Engineer: The target is an HK97 gp10 family phage protein from Oceanobacillus.

Target sequence: MSGFKVTVEGLDKVMNDFSGRGRRAQDRADKVTETYTRKMAIEASGNAPVKTGDLRADIAASPKRLGKASWQYGSTLDYAGIQEFTHRSKKGFIRKSIWDNEADYQRAIKREVAD

Starting nanobody, numbered sequentially along its chain: DVQLVESGGGLVQAGGSLRVSCAASGRTSSVYTMGWFRQAPGKEREFVAAIRLIIIYIYYADSVKGRFTISRDSAKNTVYLQMNSLKPEDTAVYYCAAAVNKYWDLDTTTEGYLYWGQGTQVTVSS

Here is the predicted structure of the unmutated complex.
């Protein structure tokens, strides 16, 4: 099991909603998605097991744009997925950042694509 | 309520490929995660793969990693499982499942999924 990556695309349940928007709305959606991706990466880094300093640093540096309003964070380290799903006390350190932010992100992204 | 219908099962030779699909209908906006499970004769239902649908992450069972790919078409409310390099031990009924529960620590257990399809048979011959 290698790495664990999260893709942030708040409108992905209805693909055509985003494509029907003007360029300014798409740019605002991109900025909100970047903001939340970076926020979640910082939180996930802080939640990660302390003994794995390489993991925390990798997550903190991970935010990456895949496309407009589509961003990614996580880790490429071989043991990241194992720690995420099986760590005795710290499992779910990336997923917790999703749980803590997903509703707020959805609200923000919907607001930015509204007319 | 969410209805799930699997399709695409069949007979395939070892080393071959097959794609199964799960079409979701009903209150699909309440679904946080879609998963695939499988059950071979005489065995318990086991986790295969899951995809979270809003902020996307994907997770695979170790036995299928590198060979199976889960994906979705949000416009069609459909989740796919592409199965490559199939082995006889992949023979099972494959079930699609949907979770409405936000709790992420249940993604790989049957208890985390409220809605289930009827299953589609995949048979891999040697």

Analyst: Every structure and binding outcome here is a computed prediction, not a measurement.

Engineer: The first round changes the binder's arginine 52 to phenylalanine, tyrosine 57 to phenylalanine and tyrosine 59 to histidine, all in CDR2. Is this predicted to be the better binder?

Analyst: No, predicted worse. Phe57 touches more of the target, but Phe52 cannot keep arginine's salt bridge to target Glu102, and binder Ile55 loses its backbone hydrogen bond to that glutamate. Those polar losses may outweigh the added packing. The starting design remains the reference.

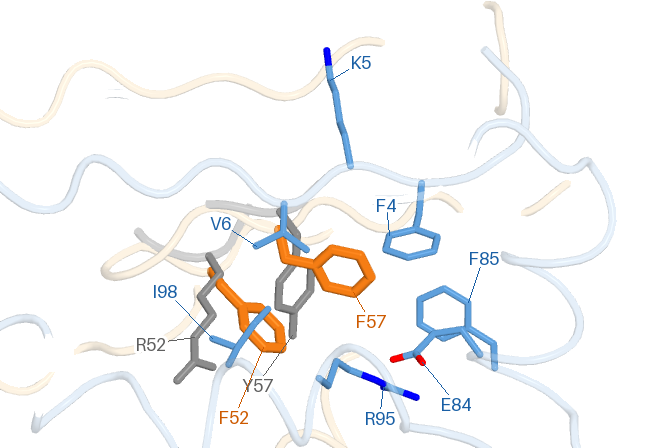
Tyrosine 57 to phenylalanine and arginine 52 to phenylalanine near target Phe4, Arg95 and Ile98, with old side chains gray, new ones orange and target residues blue. Here and below, any dashes link polar atoms that lie close in one sampled model; the text goes by what most predictions agree on, which may be fewer bonds.

Engineer: Do tyrosine 57 to histidine and tyrosine 59 to phenylalanine strengthen the binder's hold?

Analyst: No, predicted binding gets much weaker, with no reliable placement on the target. Tyr57 normally lies against target Phe4, Val6, Arg95 and Ile98, and Tyr59 against Phe85. A smaller, more polar histidine may suit that largely greasy patch poorly.

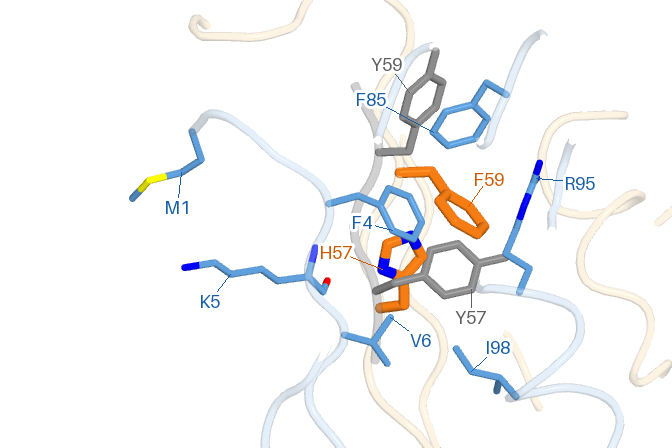
Tyrosine 57 to histidine and tyrosine 59 to phenylalanine near target Phe4, Val6 and Phe85.

Engineer: Do isoleucine 55 to histidine and, in CDR3, aspartate 107 to proline strengthen or weaken the complex?

Analyst: They are predicted to weaken it, and the pose is uncertain. In the reference, Ile55 nestles among target Val8, Met40, Ile98, Glu102 and Tyr105, while Asp107 pairs with Arg95. Histidine brings polarity to a mostly hydrophobic site and proline removes a charge, so either could be responsible.

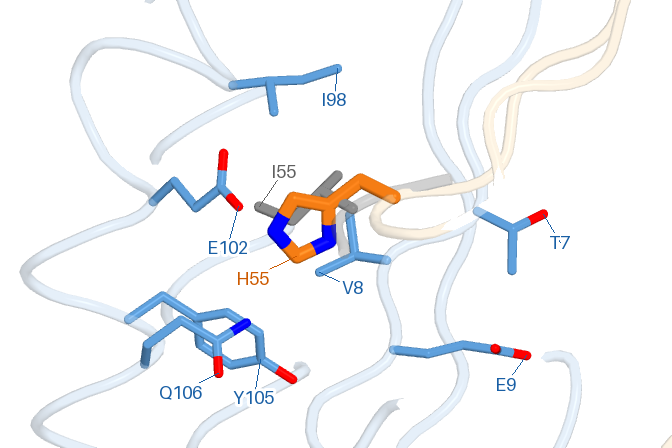
Isoleucine 55 to histidine near target Val8, Ile98, Glu102 and Tyr105.

Engineer: Should I expect a boost from leucine 53 to valine, tyrosine 57 to phenylalanine and tyrosine 103 to threonine?

Analyst: No, expect about the same binding, so the reference stays. Neither residue at 53 makes lasting contact. Phe57 keeps tyrosine's partners and adds target Ile94, while Thr103 gives up the packing on target Trp99. These effects may cancel, or each may be small.

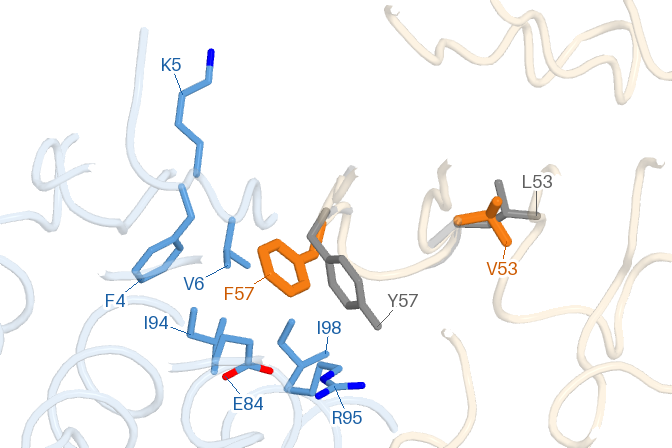
Tyrosine 57 to phenylalanine and leucine 53 to valine, with target Phe4, Val6, Ile94 and Ile98.

Engineer: Say whether arginine 52 to valine, isoleucine 55 to phenylalanine and tyrosine 59 to methionine raise binding.

Analyst: They don't; they lower predicted binding sharply and leave no dependable pose. Valine cannot form the salt bridge to target Glu102, phenylalanine may crowd Ile55's site, and methionine removes the ring beside target Phe85.

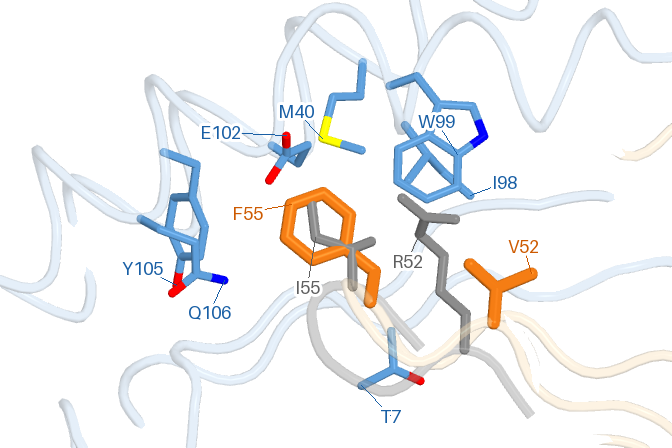
Isoleucine 55 to phenylalanine and arginine 52 to valine near target Met40, Ile98 and Glu102.

Engineer: Which way does affinity shift with arginine 52 to lysine, isoleucine 55 to leucine and lysine 102 to arginine?

Analyst: Steeply downward in the prediction, with no convincing docking. These replacements preserve charge or hydrophobicity, so shape may matter: arginine's reach toward target Glu102, isoleucine's branching, or lysine's fit against target Trp99.

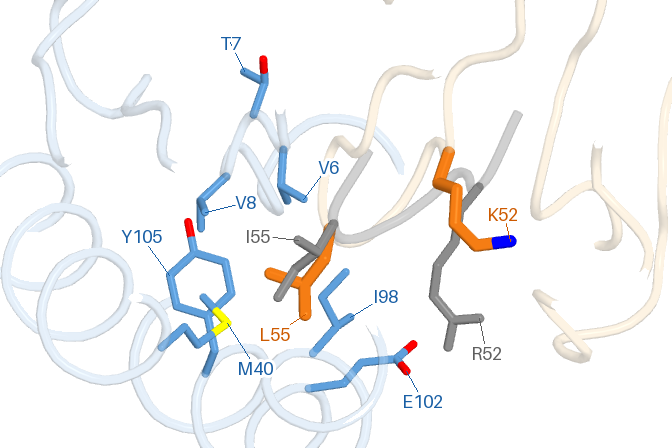
Isoleucine 55 to leucine and arginine 52 to lysine near target Val8, Ile98 and Glu102.

Engineer: Is the variant with valine 31 to leucine, tyrosine 32 to glutamine and isoleucine 56 to aspartate predicted to bind better?

Analyst: No, predicted far worse, and its position is unresolved. The CDR1 residues 31 and 32 only graze the target in the reference, whereas Ile56 hydrogen-bonds backbone to backbone with target Thr7, on a strand. Aspartate favors strand geometry less and might be repelled by nearby target Glu9 and Asp12.

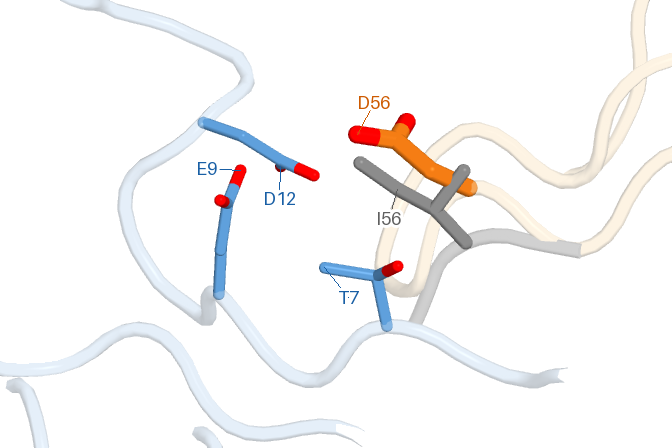
Isoleucine 56 to aspartate, overlaid on the reference pose, with target Thr7, Glu9 and Asp12.

Engineer: Do tryptophan 104 to asparagine and aspartate 107 to glutamate tighten the hold?

Analyst: Yes, predicted binding strengthens, and this becomes the reference. Trp104's broad contact with target Gly92, Arg95, Lys96 and Trp99 shrinks to a light touch. But the longer Glu107 keeps the Arg95 salt bridge and reaches target Phe85. Binder Lys102 and Asp105 make new contacts with Trp99, and Tyr59 with target Gly81, suggesting that the loops settle differently.

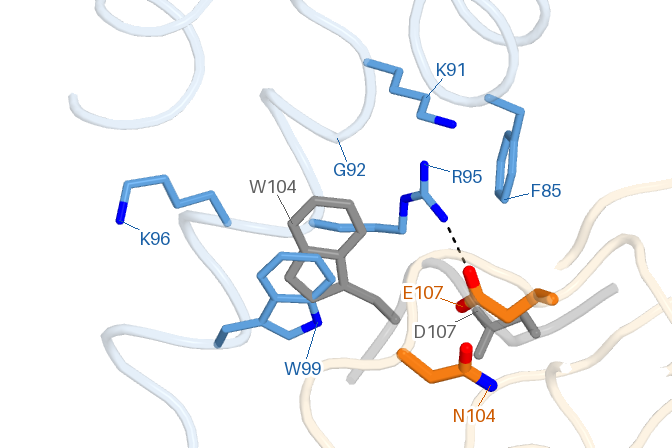
Tryptophan 104 to asparagine and aspartate 107 to glutamate near target Phe85, Arg95 and Trp99.

Engineer: Do isoleucine 56 to methionine, tyrosine 57 to tryptophan and tyrosine 59 to tryptophan strengthen or weaken the complex?

Analyst: They weaken the modelled complex greatly. Met56 adds packing on target Thr7, but Trp57 trades target Phe4 and Phe85 for Glu84 and Ile94, and position 59 loses Gly81. The bulky rings may be seated poorly in this combination.

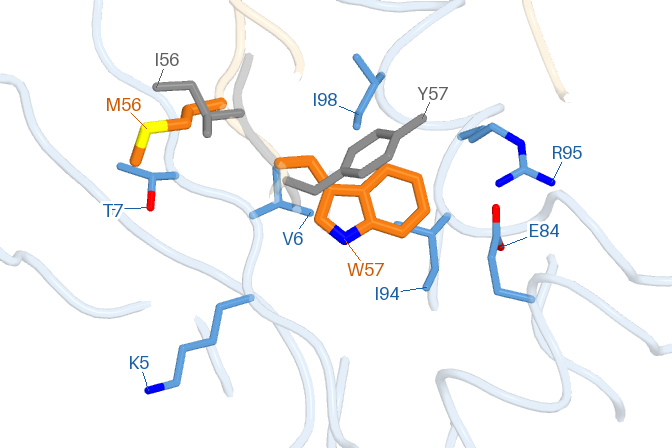
Tyrosine 57 to tryptophan and isoleucine 56 to methionine near target Val6, Thr7, Glu84 and Ile94.

Engineer: Should I expect a boost from isoleucine 56 to methionine, tyrosine 59 to tryptophan and leucine 106 to arginine?

Analyst: Yes, a boost is predicted, and all three carry forward. Met56 keeps the backbone bond to target Thr7 and packs against it. With Tyr57 in place, Trp59 spans target Phe4, Gly81 and Phe85, a surface that plausibly suits a broad ring. Arg106 makes no steady contact, though an indirect contribution is possible.

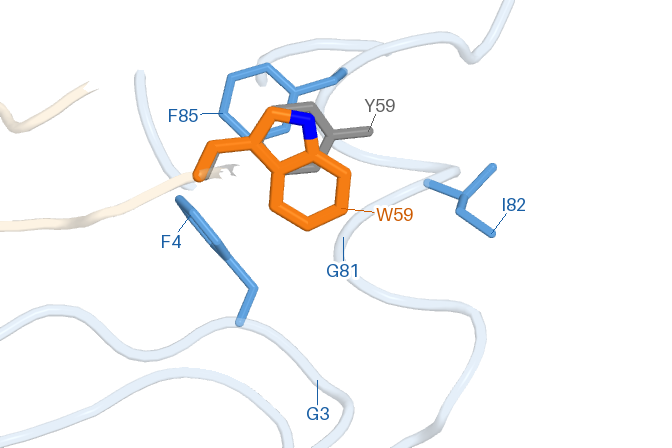
Tyrosine 59 to tryptophan near target Phe4, Gly81 and Phe85.

Engineer: Say whether methionine 56 to isoleucine, tyrosine 57 to phenylalanine and tryptophan 59 to tyrosine raise binding.

Analyst: They don't; predicted binding falls a long way. Ile56 packs on target Glu9 instead of Thr7, Phe57 leaves target Phe85 for Glu84 and Ile94, and Tyr59 retains only Phe85. Arg106 is still present, so it apparently cannot sustain the gain in this setting.

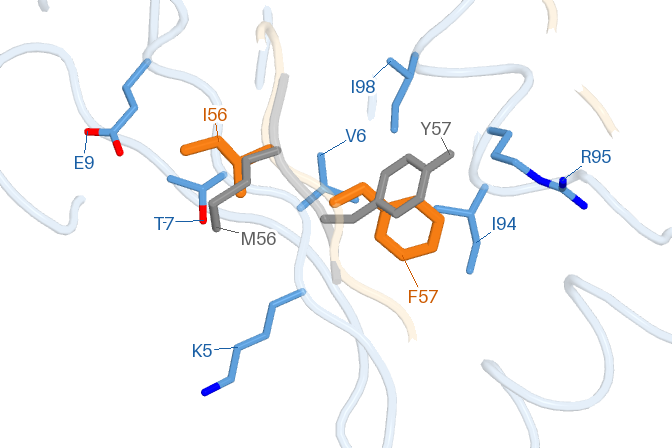
Tyrosine 57 to phenylalanine and methionine 56 to isoleucine near target Val6, Thr7, Glu9 and Ile94.

Engineer: Which way do isoleucine 55 to methionine and asparagine 104 to isoleucine move affinity?

Analyst: Downward; predicted affinity drops. Position 104 still only brushes the target. Met55 keeps isoleucine's neighbors but loses the backbone hydrogen bond to target Glu102, and binder Arg52 and Ile54 shed some packing. Flexible methionine may brace CDR2 less well.

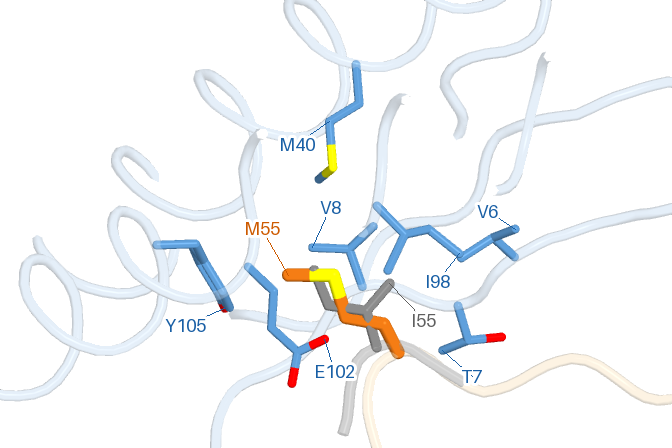
Isoleucine 55 to methionine near target Val8, Met40, Ile98 and Glu102.

Engineer: Is the variant with isoleucine 55 to asparagine, tyrosine 103 to leucine and asparagine 104 to tyrosine predicted to bind better?

Analyst: No, predicted much worse, without a trustworthy pose. Polar asparagine is a likely mismatch for Ile55's hydrophobic surroundings, though the other replacements also alter the loop facing target Trp99.

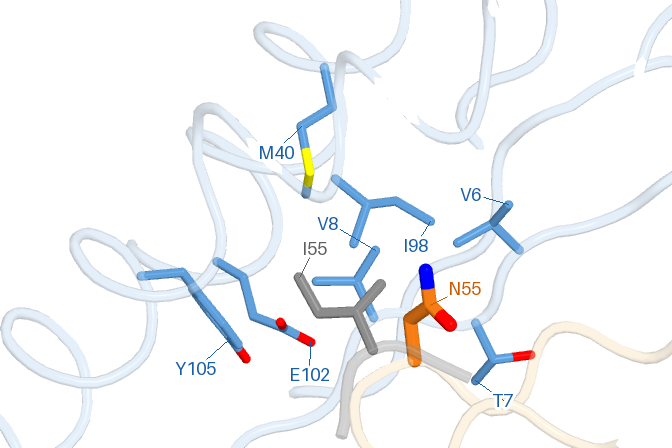
Isoleucine 55 to asparagine, overlaid on the reference pose, with target Val8, Met40 and Ile98.

Engineer: Do arginine 52 to histidine, tyrosine 103 to methionine and aspartate 105 to tyrosine strengthen the hold?

Analyst: No, modelled binding weakens greatly, and the binder finds no clear seat. Histidine, shorter and mostly neutral, is a poor substitute in the salt bridge to target Glu102. The other replacements both change residues resting on target Trp99, so the cause stays open.

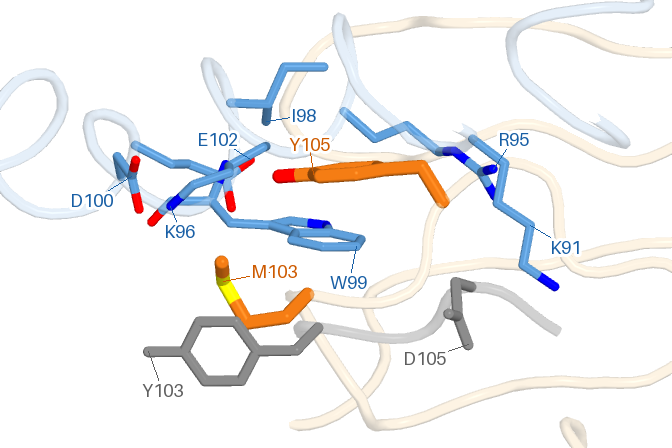
Aspartate 105 to tyrosine and tyrosine 103 to methionine, overlaid on the reference pose, near target Arg95, Lys96 and Trp99.

Engineer: Do tyrosine 57 to methionine, lysine 102 to arginine and tyrosine 103 to glutamate strengthen or weaken the complex?

Analyst: They are predicted to weaken it considerably. Arg102 and Glu103 keep contact with target Trp99. Met57, however, loses target Phe85 and Arg95, and binder Trp59 slips off target Gly81. Losing the ring at 57 may matter, as may placing glutamate near the target's own Glu102.

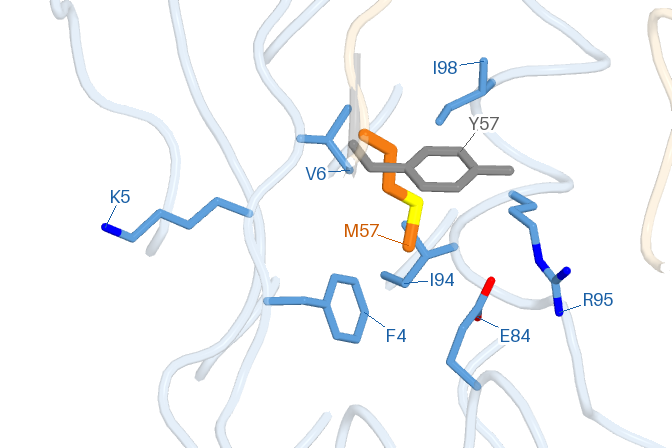
Tyrosine 57 to methionine near target Phe4, Val6, Arg95 and Ile98.

Engineer: Should I expect a boost from isoleucine 54 to lysine, tyrosine 57 to tryptophan and tyrosine 103 to lysine?

Analyst: Yes, the prediction improves, making this the reference. Lys54 lies against target Glu102, where positive charge may help, although no salt bridge appears. Binder Lys103 and Lys102 pack on target Trp99, and Thr108 reaches Phe85. Trp57 gives up target Val6 and Ile98 but, unlike in round 9, keeps Phe4 and Phe85. Its effect seems to depend on the accompanying replacements.

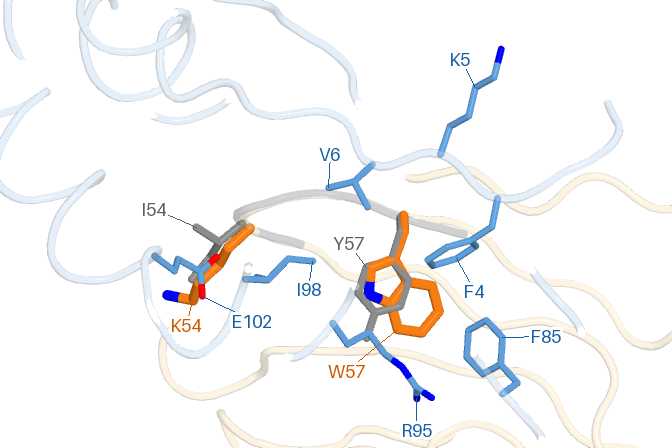
Tyrosine 57 to tryptophan and isoleucine 54 to lysine near target Phe4, Phe85, Arg95 and Glu102.

Engineer: Say whether tryptophan 59 to tyrosine, asparagine 101 to arginine and tyrosine 113 to glutamate raise binding.

Analyst: They don't; predicted binding drops heavily and the pose becomes doubtful. Only Trp59 has steady contacts in the reference, with target Gly81 and Phe85, so the smaller ring is a suspect. The other replacements could also reshape CDR3.

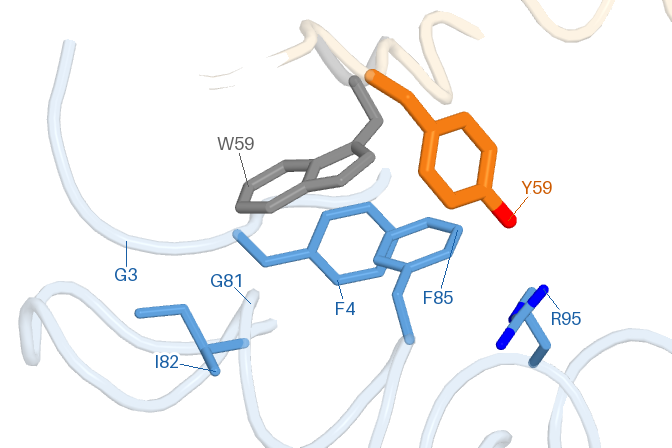
Tryptophan 59 to tyrosine, overlaid on the reference pose, with target Phe4, Gly81 and Phe85.

Engineer: Which design comes out best overall?

Analyst: The round 16 design, which also carries the replacements from rounds 8 and 10. It is predicted to bind far better than the start, with a confidently modelled interface.

Its sequence: DVQLVESGGGLVQAGGSLRVSCAASGRTSSVYTMGWFRQAPGKEREFVAAIRLKIMWIWYADSVKGRFTISRDSAKNTVYLQMNSLKPEDTAVYYCAAAVNKKNDRETTTEGYLYWGQGTQVTVSS

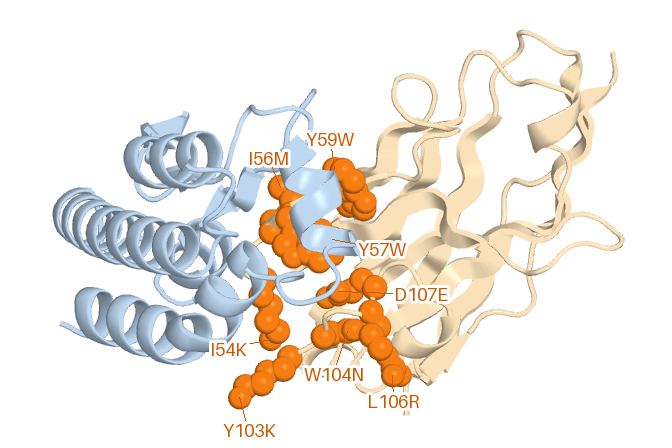
The whole final complex, with the target pale blue, the binder pale orange and side chains that differ from the start as orange spheres.

Engineer: What does this target want from a binder?

Analyst: In CDR2, the predictions favor Arg52 for the salt bridge to target Glu102, and branched, hydrophobic Ile55 against target Val8, Met40 and Ile98. Position 56 should keep its backbone bond to target Thr7, with methionine adding packing. Aromatic rings at 57 and 59 do best when they cover target Phe4, Gly81 and Phe85.

In CDR3, they favor an acid at 107 for target Arg95, with Lys102, Lys103 and Asp105 around target Trp99. A large residue at 104 appears unnecessary.

They argue against replacing Arg52 or Ile55, even conservatively, and against aspartate at 56 or histidine or methionine at 57. Every round combines replacements, so these preferences are inferences from groups of changes.